Nanobody side chains against a RelE/ParE family toxin

This site poses a mixed chemical problem: hydrophobic side chains lie among acidic ones on the target's helices, beside a strand with backbone groups available for hydrogen bonding. A binder has to cover the greasy parts while giving the polar groups suitable partners. The target is a type II toxin-antitoxin system RelE/ParE family toxin from Pseudomonadota, possibly one domain of it, and the binder is a nanobody. All structures and binding effects here are computed predictions, not experimental measurements.

Target: MKDLDRLYEFGVEQFGLKQADRYFDGLIARFEIIARNPWLAPAVEHLLSGLRRSVYFSHSIYYLSDASGIQIIRILGREDVTQALR

Starting nanobody: QVQLQESGGGLVQAGGSLRLSCAASGTTLRFYYVGWYRQAPGKEREFVATILPTGITNYADSVKGRFTISRDNAKNTVYLQMNSLKPEDTAVYYCAVGDVSNLRLVLKFDYWGQGTQVTVSS

The predicted pose of the binder on its target:
């Protein structure tokens, strides 16, 4: 949740409300896609057991999955991934 | 802490209309899916409608065409417009919210309001 709030606030500040809403509506739609087909995104087991990474434009969605759905762990930009995962 | 406040319930004649409101505090609803549920005396709570942050809606068959769920992110509020009300719509109506970052294939709701009574007289 905090990653969503942080990234949304930045997006609104940089690109305005309309473009930020369009981007984040698409991001949330990706959550639905990976919830239904969690294996479509590659595993990143070296970072955390069972973790998968789905790329959405300039952001990576890191998540865990089970038979009933998904849990988003982090949403990071390319620069954020380098820092957060070191 | 997320808190939900329902309002807009009351007594109405069959065929009438009501608009329920669910105002949230303690968080923004921008990344929450919202549901309306209802429970009549002696019955289990039943699904009425959901709306996703994207605006996608889903309705129970029993209310399709009569009820409309909508959201106003600026007011941090979700609405349920109920038209053509019937006596069988009589129930306590609850709003509920769930975080899109924990997305279940069967939607799960983390926070529930106290409920508002809707009574439809024949």
């Amino acid at each position: 949740m905090k990653d969503l709030d942080r990234l949304y606030e930045f997006g609104v500040e940089q690109f305005g409300l309309k473009q930020a809403d369009r981007y984040f509506d698409g991001l949330i739609a990706r959550f639905e896609i990976i919830a239904r087909n969690p294996w479509l995104a590659p595993a990143v087991e070296h970072l955390l057991s069972g973790l998968r990474r789905s790329v959405y434009f300039s952001h990576s969605i890191y998540y865990l999955s089970d038979a009933s759905g998904i849990q988003i762990i982090r949403i990071l930009g390319r620069e954020d991934v380098t820092q957060a995962l070191r | 802490q997320v808190q939900l406040q329902e309002s807009g319930g009351g007594l109405v004649q069959a065929g009438g209309s009501l608009r329920l409101s669910c105002a949230a505090s303690g968080t923004t609803l921008r990344f929450y899916y919202v549901g309306w549920y209802r429970q009549a005396p002696g019955k289990e709570r039943e699904f009425v409608a959901t709306i996703l942050p994207t605006g996608i809606t889903n309705y129970a068959d029993s209310v399709k065409g009569r009820f409309t769920i909508s959201r106003d992110n600026a007011k941090n509020t979700v609405y349920l417009q109920m038209n053509s009300l019937k006596p069988e719509d009589t129930a306590v109506y609850y709003c509920a919210v769930g975080d899109v970052s924990n997305l279940r294939l069967v939607l799960k709701f983390d926070y529930w309001g106290q409920g508002t009574q809707v009574t439809v007289s024949s």

Numbering runs sequentially along each chain, not by an antibody scheme. Every swap is in the nanobody, and each mutant is built on and compared with the baseline, the best design so far. Both chains have a Phe31, so I specify which is meant.

Mutant 1. L103F, in CDR3, ranks better and becomes the baseline. Leu103 lies against target Phe31, Glu32 and Ala35, with a backbone hydrogen bond to target Ile70. Phenylalanine keeps that bond and the Glu32 and Ala35 contacts, and rests against Ile70 instead of Phe31. The larger ring probably spans the space between helix and strand better.

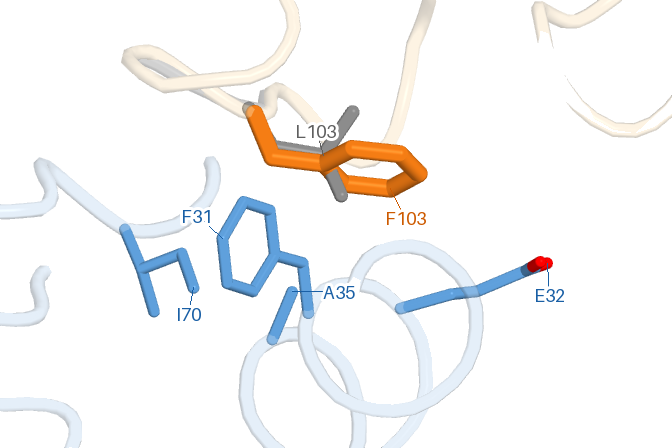
L103F beside target Phe31, Glu32, Ala35 and Ile70, with the old side chain gray, the new one orange and target residues blue. The close-ups each come from a single predicted structure, whose polar contacts are dashed; the discussion ignores those that don't recur across predictions.

Mutant 2. With S101Y, in CDR3, predicted affinity is higher, and the swap is kept. Serine already bonds through its backbone to target Gln71 and Ile72. Tyrosine preserves this, reaches target Lys2 and Leu4, and hydrogen bonds to the backbone of Asp3 and Leu4, plausibly bridging the strand and the N-terminus. Nearby, contacts with target Met1 disappear, while binder Asp99 gains a salt bridge to target Lys2 and binder Phe103 meets target Phe31.

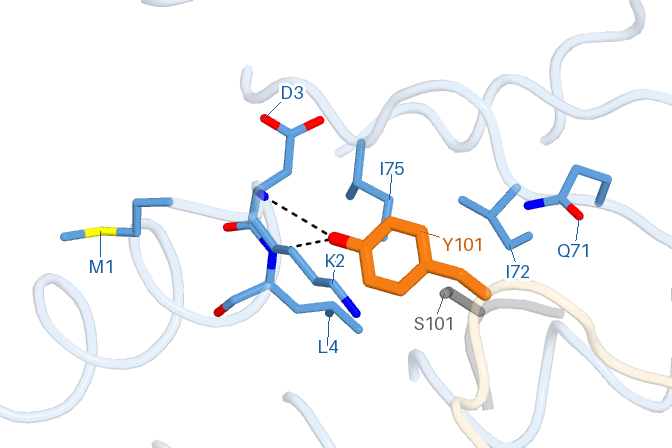
S101Y with target Met1 through Leu4, Gln71, Ile72 and Ile75.

Mutant 3. F103L with R104L ranks far worse. The model cannot place this mutant reliably, so only the old contacts are known. Besides the ring at 103, it gives up CDR3's Arg104, which forms a salt bridge with target Asp66, hydrogen bonds to Ser68 and the Ile70 backbone, and lies along Gly69 and Ile70. Either loss could contribute.

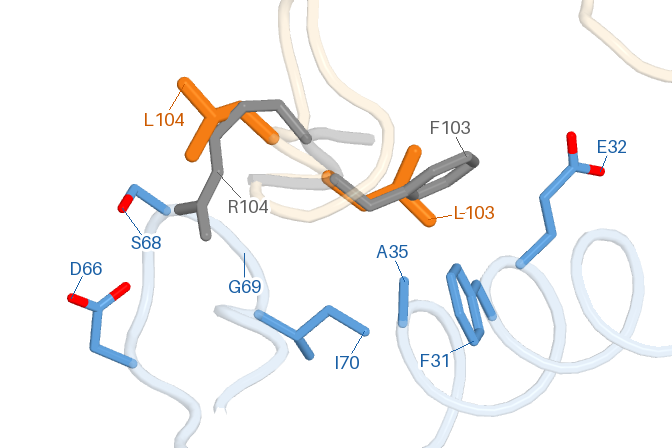
F103L and R104L with target Phe31, Glu32, Ala35, Asp66 and Ser68 through Ile70.

Mutant 4. F31I, in CDR1, makes predicted affinity much lower. Binder Phe31 sits among target Leu4, Tyr8, Phe24 and Ile28. No trustworthy pose emerges for isoleucine, but a smaller, branched side chain may underfill this hydrophobic patch.

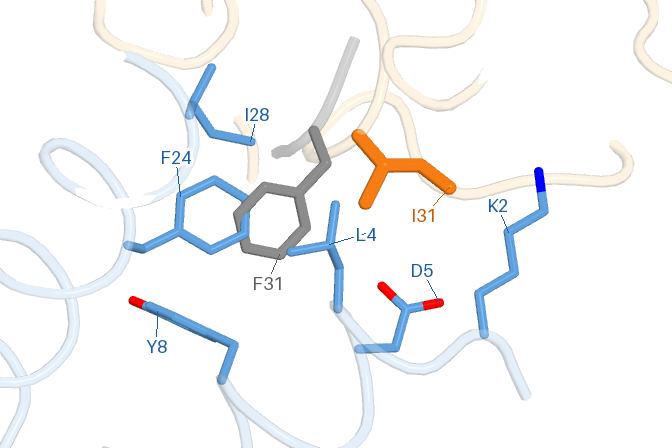
F31I with target Lys2, Leu4, Asp5, Tyr8, Phe24 and Ile28.

Mutant 5. F103T also ranks far worse, and its binding geometry is uncertain. Threonine is short and partly polar, so it presumably cannot replace the ring's reach from target Phe31, Glu32 and Ala35 across to Ile70.

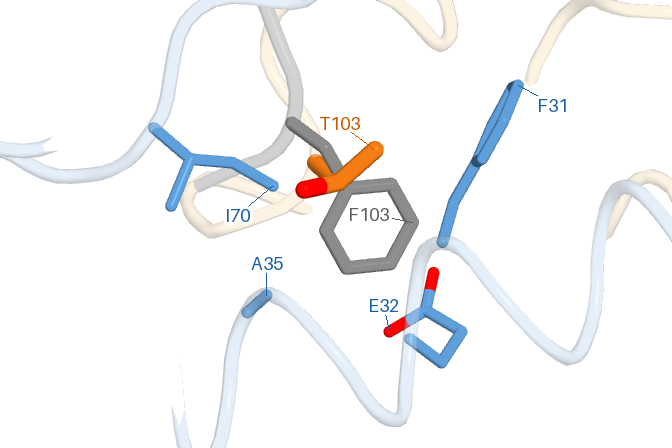
F103T with target Phe31, Glu32, Ala35 and Ile70.

Mutant 6. For D99L, in CDR3, predicted affinity is far lower. Leucine cannot make aspartate's salt bridge to target Lys2. Without a dependable structure, though, I can't tell whether the trouble is the lost charge or leucine itself.

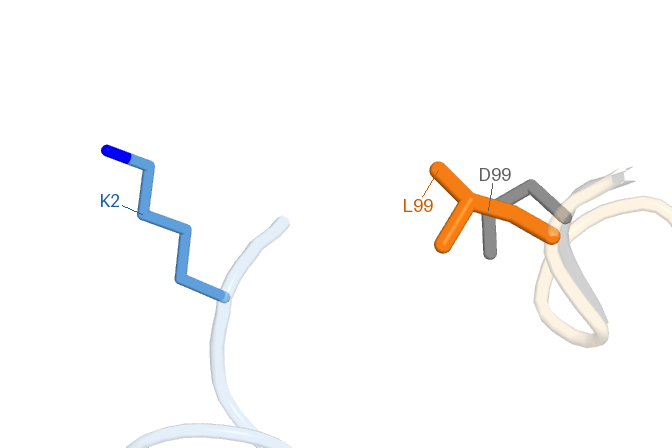
D99L with target Lys2.

Mutant 7. D99H plus F103Y ranks better, and both swaps enter the baseline. Tyr103 retains phenylalanine's contacts and adds a hydrogen bond to target Glu32, a natural partner for a hydroxyl. His99 gives up the Lys2 salt bridge and only grazes target Leu4, so that bridge appears dispensable here. The new hydrogen bond is an attractive explanation, but neither swap is tested alone.

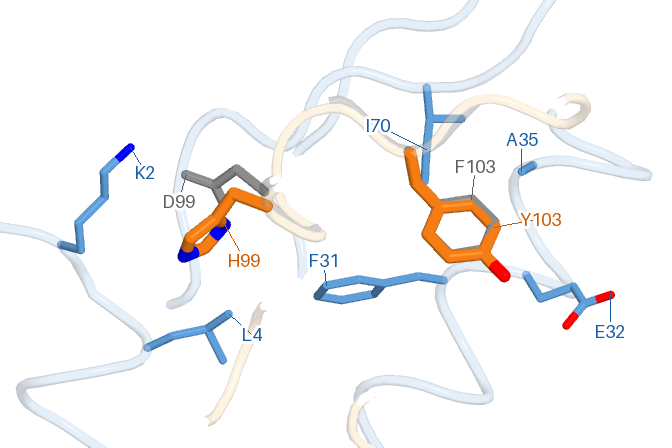
D99H and F103Y with target Lys2, Leu4, Phe31, Glu32, Ala35 and Ile70.

Mutant 8. Combining R30K and Y103L gives much lower predicted affinity. In CDR1, lysine reproduces arginine's contact with target Tyr8 and its salt bridges to Asp21 and Asp25. Leu103 loses the hydrogen bond to target Glu32 and the packing against Ile70. That points toward position 103, though it does not clear lysine.

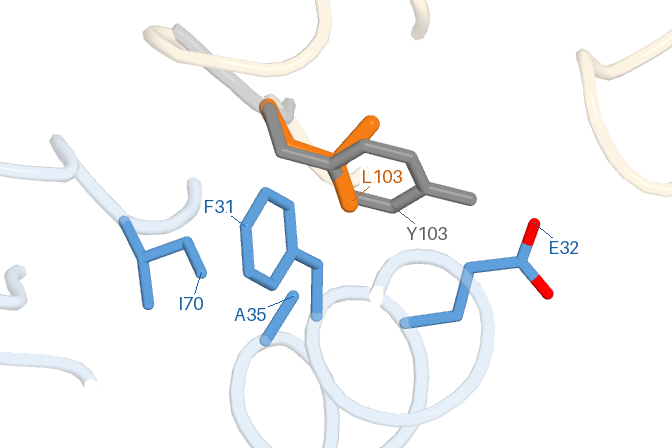
Y103L with target Phe31, Glu32, Ala35 and Ile70.

Mutant 9. T54P with L105V ranks worse. In CDR2, proline keeps threonine's contacts with target Asp25 and Ile28 and adds Ala29. In CDR3, valine holds the backbone bond to target Ser68 but falls short of Ala35 and Arg36, which leucine reaches. The shorter side chain may be the cost, although proline could also strain its loop.

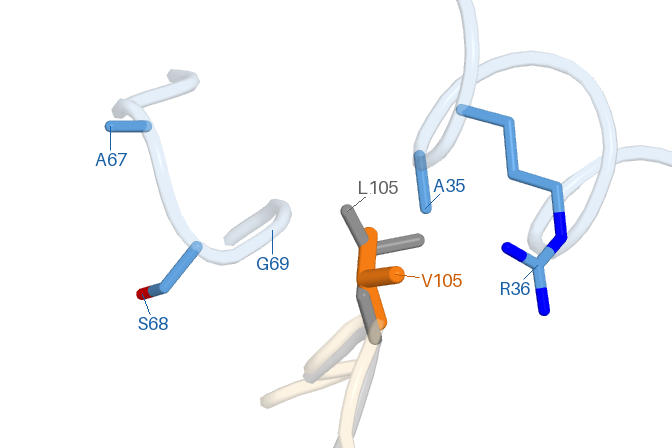
L105V with target Ala35, Arg36, Ala67, Ser68 and Gly69.

Mutant 10. Predicted affinity is lower with R104N. Asparagine retains only the hydrogen bond to target Ser68, losing the Asp66 salt bridge and the contacts with Gly69 and Ile70. Binder Tyr103 also loses its bond to target Glu32. Polarity alone seems a poor substitute for arginine's length and charge.

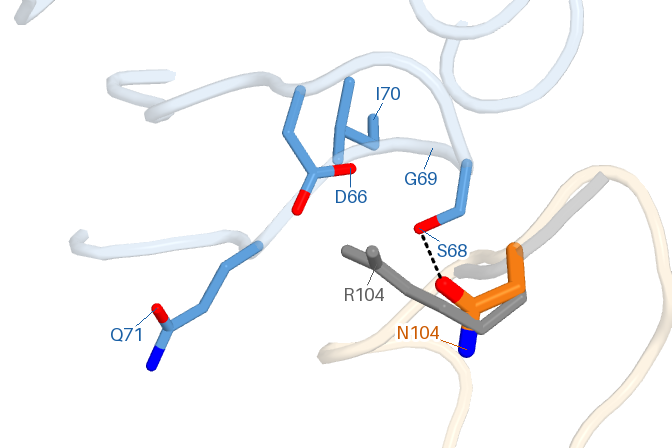
R104N with target Asp66 and Ser68 through Gln71.

Mutant 11. R104L on its own ranks far worse. Leucine merely rests against target Ser68, with none of arginine's polar bonds, and binder Tyr103 slips off target Ala35. The penalty exceeds asparagine's, consistent with this spot preferring a hydrogen bond donor.

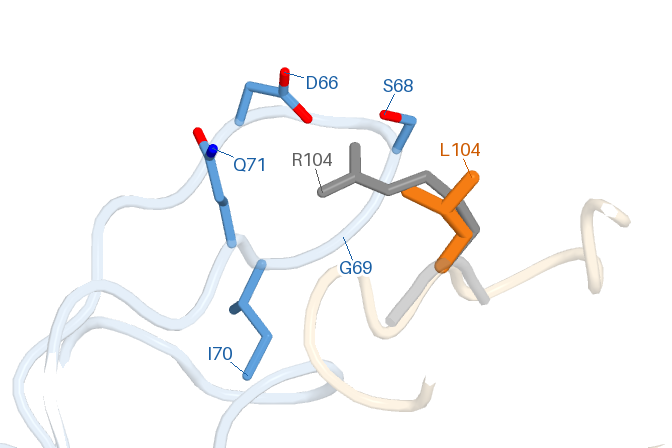
R104L with target Asp66 and Ser68 through Gln71.

Mutant 12. V100Y, in CDR3, leaves predicted affinity far lower. Valine touches target Phe31, while the tyrosine mutant has no reliable placement. Crowding by the bulky ring is a reasonable guess.

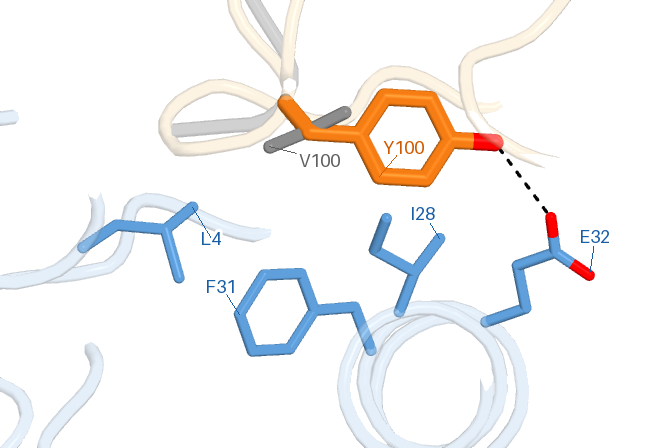
V100Y with target Leu4, Ile28, Phe31 and Glu32.

Mutant 13. F31I, now on the baseline carrying His99 and Tyr103, again ranks far worse. This time there is a structure to read: isoleucine reaches target Leu4 and Phe24 but misses Tyr8 and Ile28. Other contacts shift, and the bond from binder Tyr103 to target Glu32 disappears. This supports the idea that the patch needs the ring's breadth.

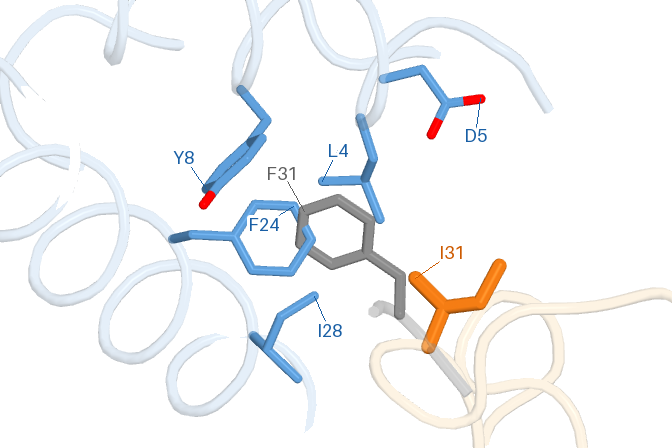
F31I with target Leu4, Asp5, Tyr8, Phe24 and Ile28.

Mutant 14. With R30N and R104Y together, predicted affinity is much lower. The complex is too uncertain to interpret, but neutral residues cannot replace the salt bridges from binder Arg30 to target Asp21 and Asp25, or from binder Arg104 to target Asp66. Their separate costs are unknown.

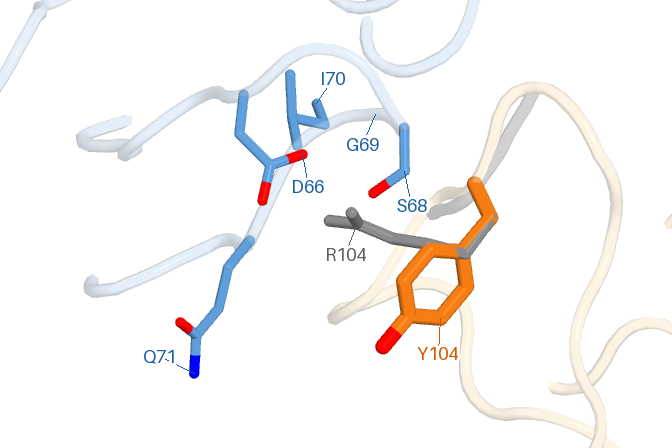
R104Y with target Asp66 and Ser68 through Gln71.

Mutant 15. P53L, in CDR2, ranks far worse. Leucine touches target Ile28 just as proline does, but neighboring binder Thr54 loses target Asp25 and Ile28. Proline may hold the loop in shape, or leucine's bulk may push it away.

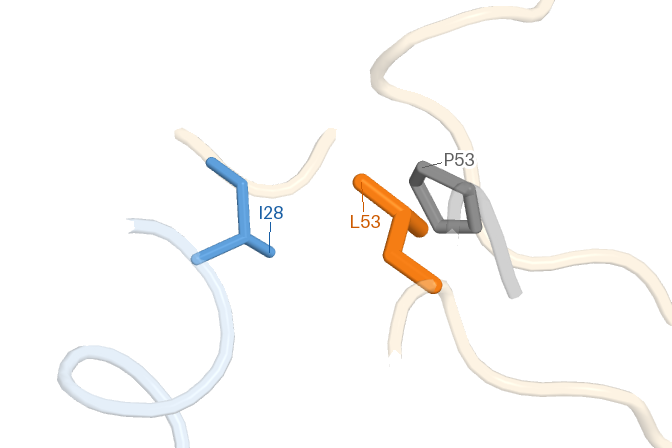
P53L with target Ile28.

Mutant 16. The CDR3 pair N102Q and L105Q has far lower predicted affinity. Gln102 lies against target Gln71, which asparagine only brushes. Gln105 keeps the backbone bond to target Ser68 but loses leucine's packing, including Ala35 and Arg36. Binder Tyr103 and Arg104 also lose hydrogen bonds. Leucine may brace this stretch, though the swaps are not separated.

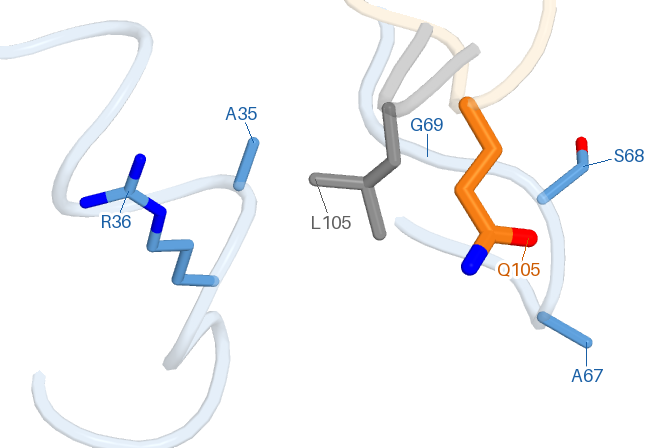
L105Q with target Ala35, Arg36, Ala67, Ser68 and Gly69.

Mutant 17. Y101I with L105S ranks much worse. Ile101 touches target Met1 and still pairs with Ile72, but loses Leu4 and tyrosine's hydrogen bonds to Asp3, Leu4 and Gln71. Ser105 bonds to target Ser68 yet leaves Ala35 and Arg36 uncovered. Backbone pairing survives at both positions, so it seems insufficient by itself.

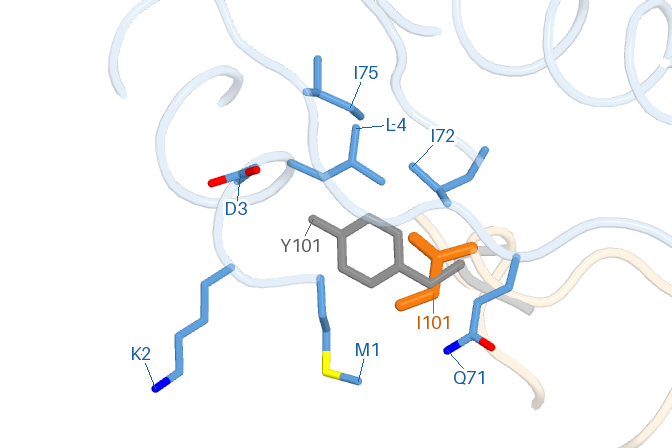
Y101I with target Met1 through Leu4, Gln71, Ile72 and Ile75.

Mutant 18. Predicted affinity is far lower for R30Y plus Y103I, and the model settles on no convincing arrangement. The pair removes the charge facing target Asp21 and Asp25 and the ring and hydroxyl facing Glu32. Either could account for the drop.

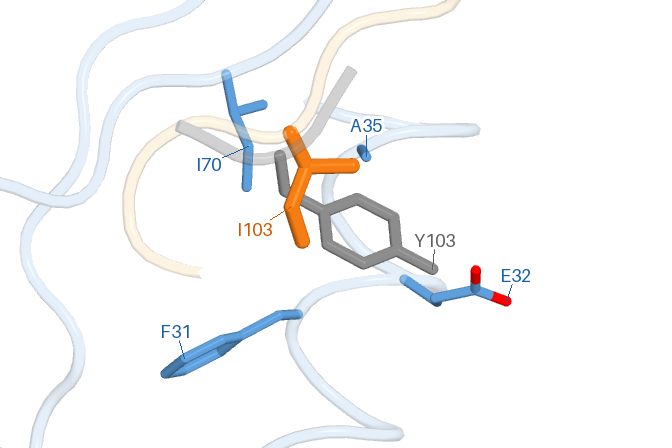
Y103I with target Phe31, Glu32, Ala35 and Ile70.

Mutant 19. R30H with T54K ranks far worse. Histidine, shorter and mostly neutral, loses the salt bridges to target Asp21 and Asp25 and scarcely reaches Tyr8. Lys54 trades target Ile28 for Ala29 and touches Asp25 without forming a salt bridge. The lost charge pairing is a likely contributor, but it is not isolated.

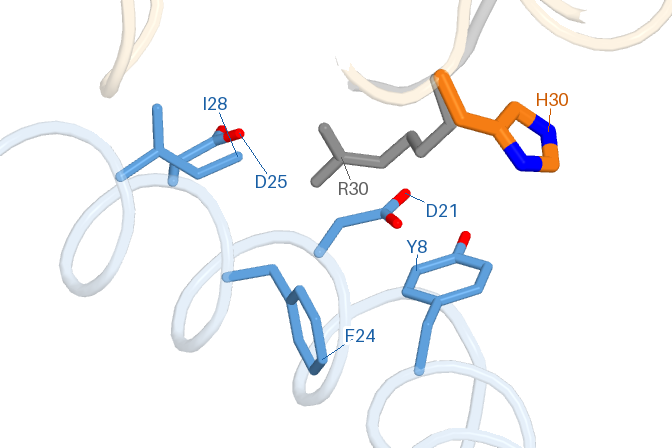
R30H with target Tyr8, Asp21, Phe24, Asp25 and Ile28.

The best design overall is mutant 7, carrying D99H, S101Y and L103Y relative to the start. It ranks far better than the starting nanobody, and its predicted interface is moderately confident.

Final nanobody: QVQLQESGGGLVQAGGSLRLSCAASGTTLRFYYVGWYRQAPGKEREFVATILPTGITNYADSVKGRFTISRDNAKNTVYLQMNSLKPEDTAVYYCAVGHVYNYRLVLKFDYWGQGTQVTVSS

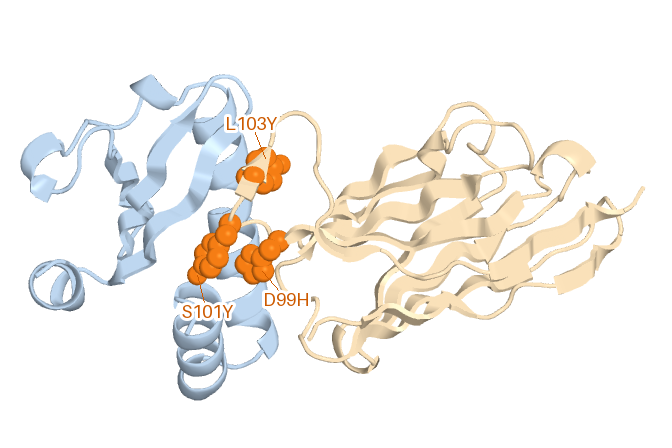
The final complex, with the target pale blue, the binder pale orange and side chains that differ from the start as orange spheres.

For this target, the predictions favor aromatic rings at three binder positions: phenylalanine at 31 for the patch around target Tyr8 and Phe24, tyrosine at 101 to reach the N-terminal backbone, and an aromatic at 103 between helix and strand, with tyrosine able to bond to target Glu32. These accompany CDR3 backbone pairing with target Ser68, Ile70 and Ile72.

They also favor binder Arg104 facing target Asp66. A long positive side chain at 30, facing target Asp21 and Asp25, and leucine at 105 against target Ala35 and Arg36 look worth keeping, though that evidence comes only from paired swaps. Binder Pro53 and the compact Val100 are best left alone. The changes to avoid, on these predictions, are shrinking the rings, neutralizing the arginines, adding bulk at 53 or 100, and putting leucine at 99.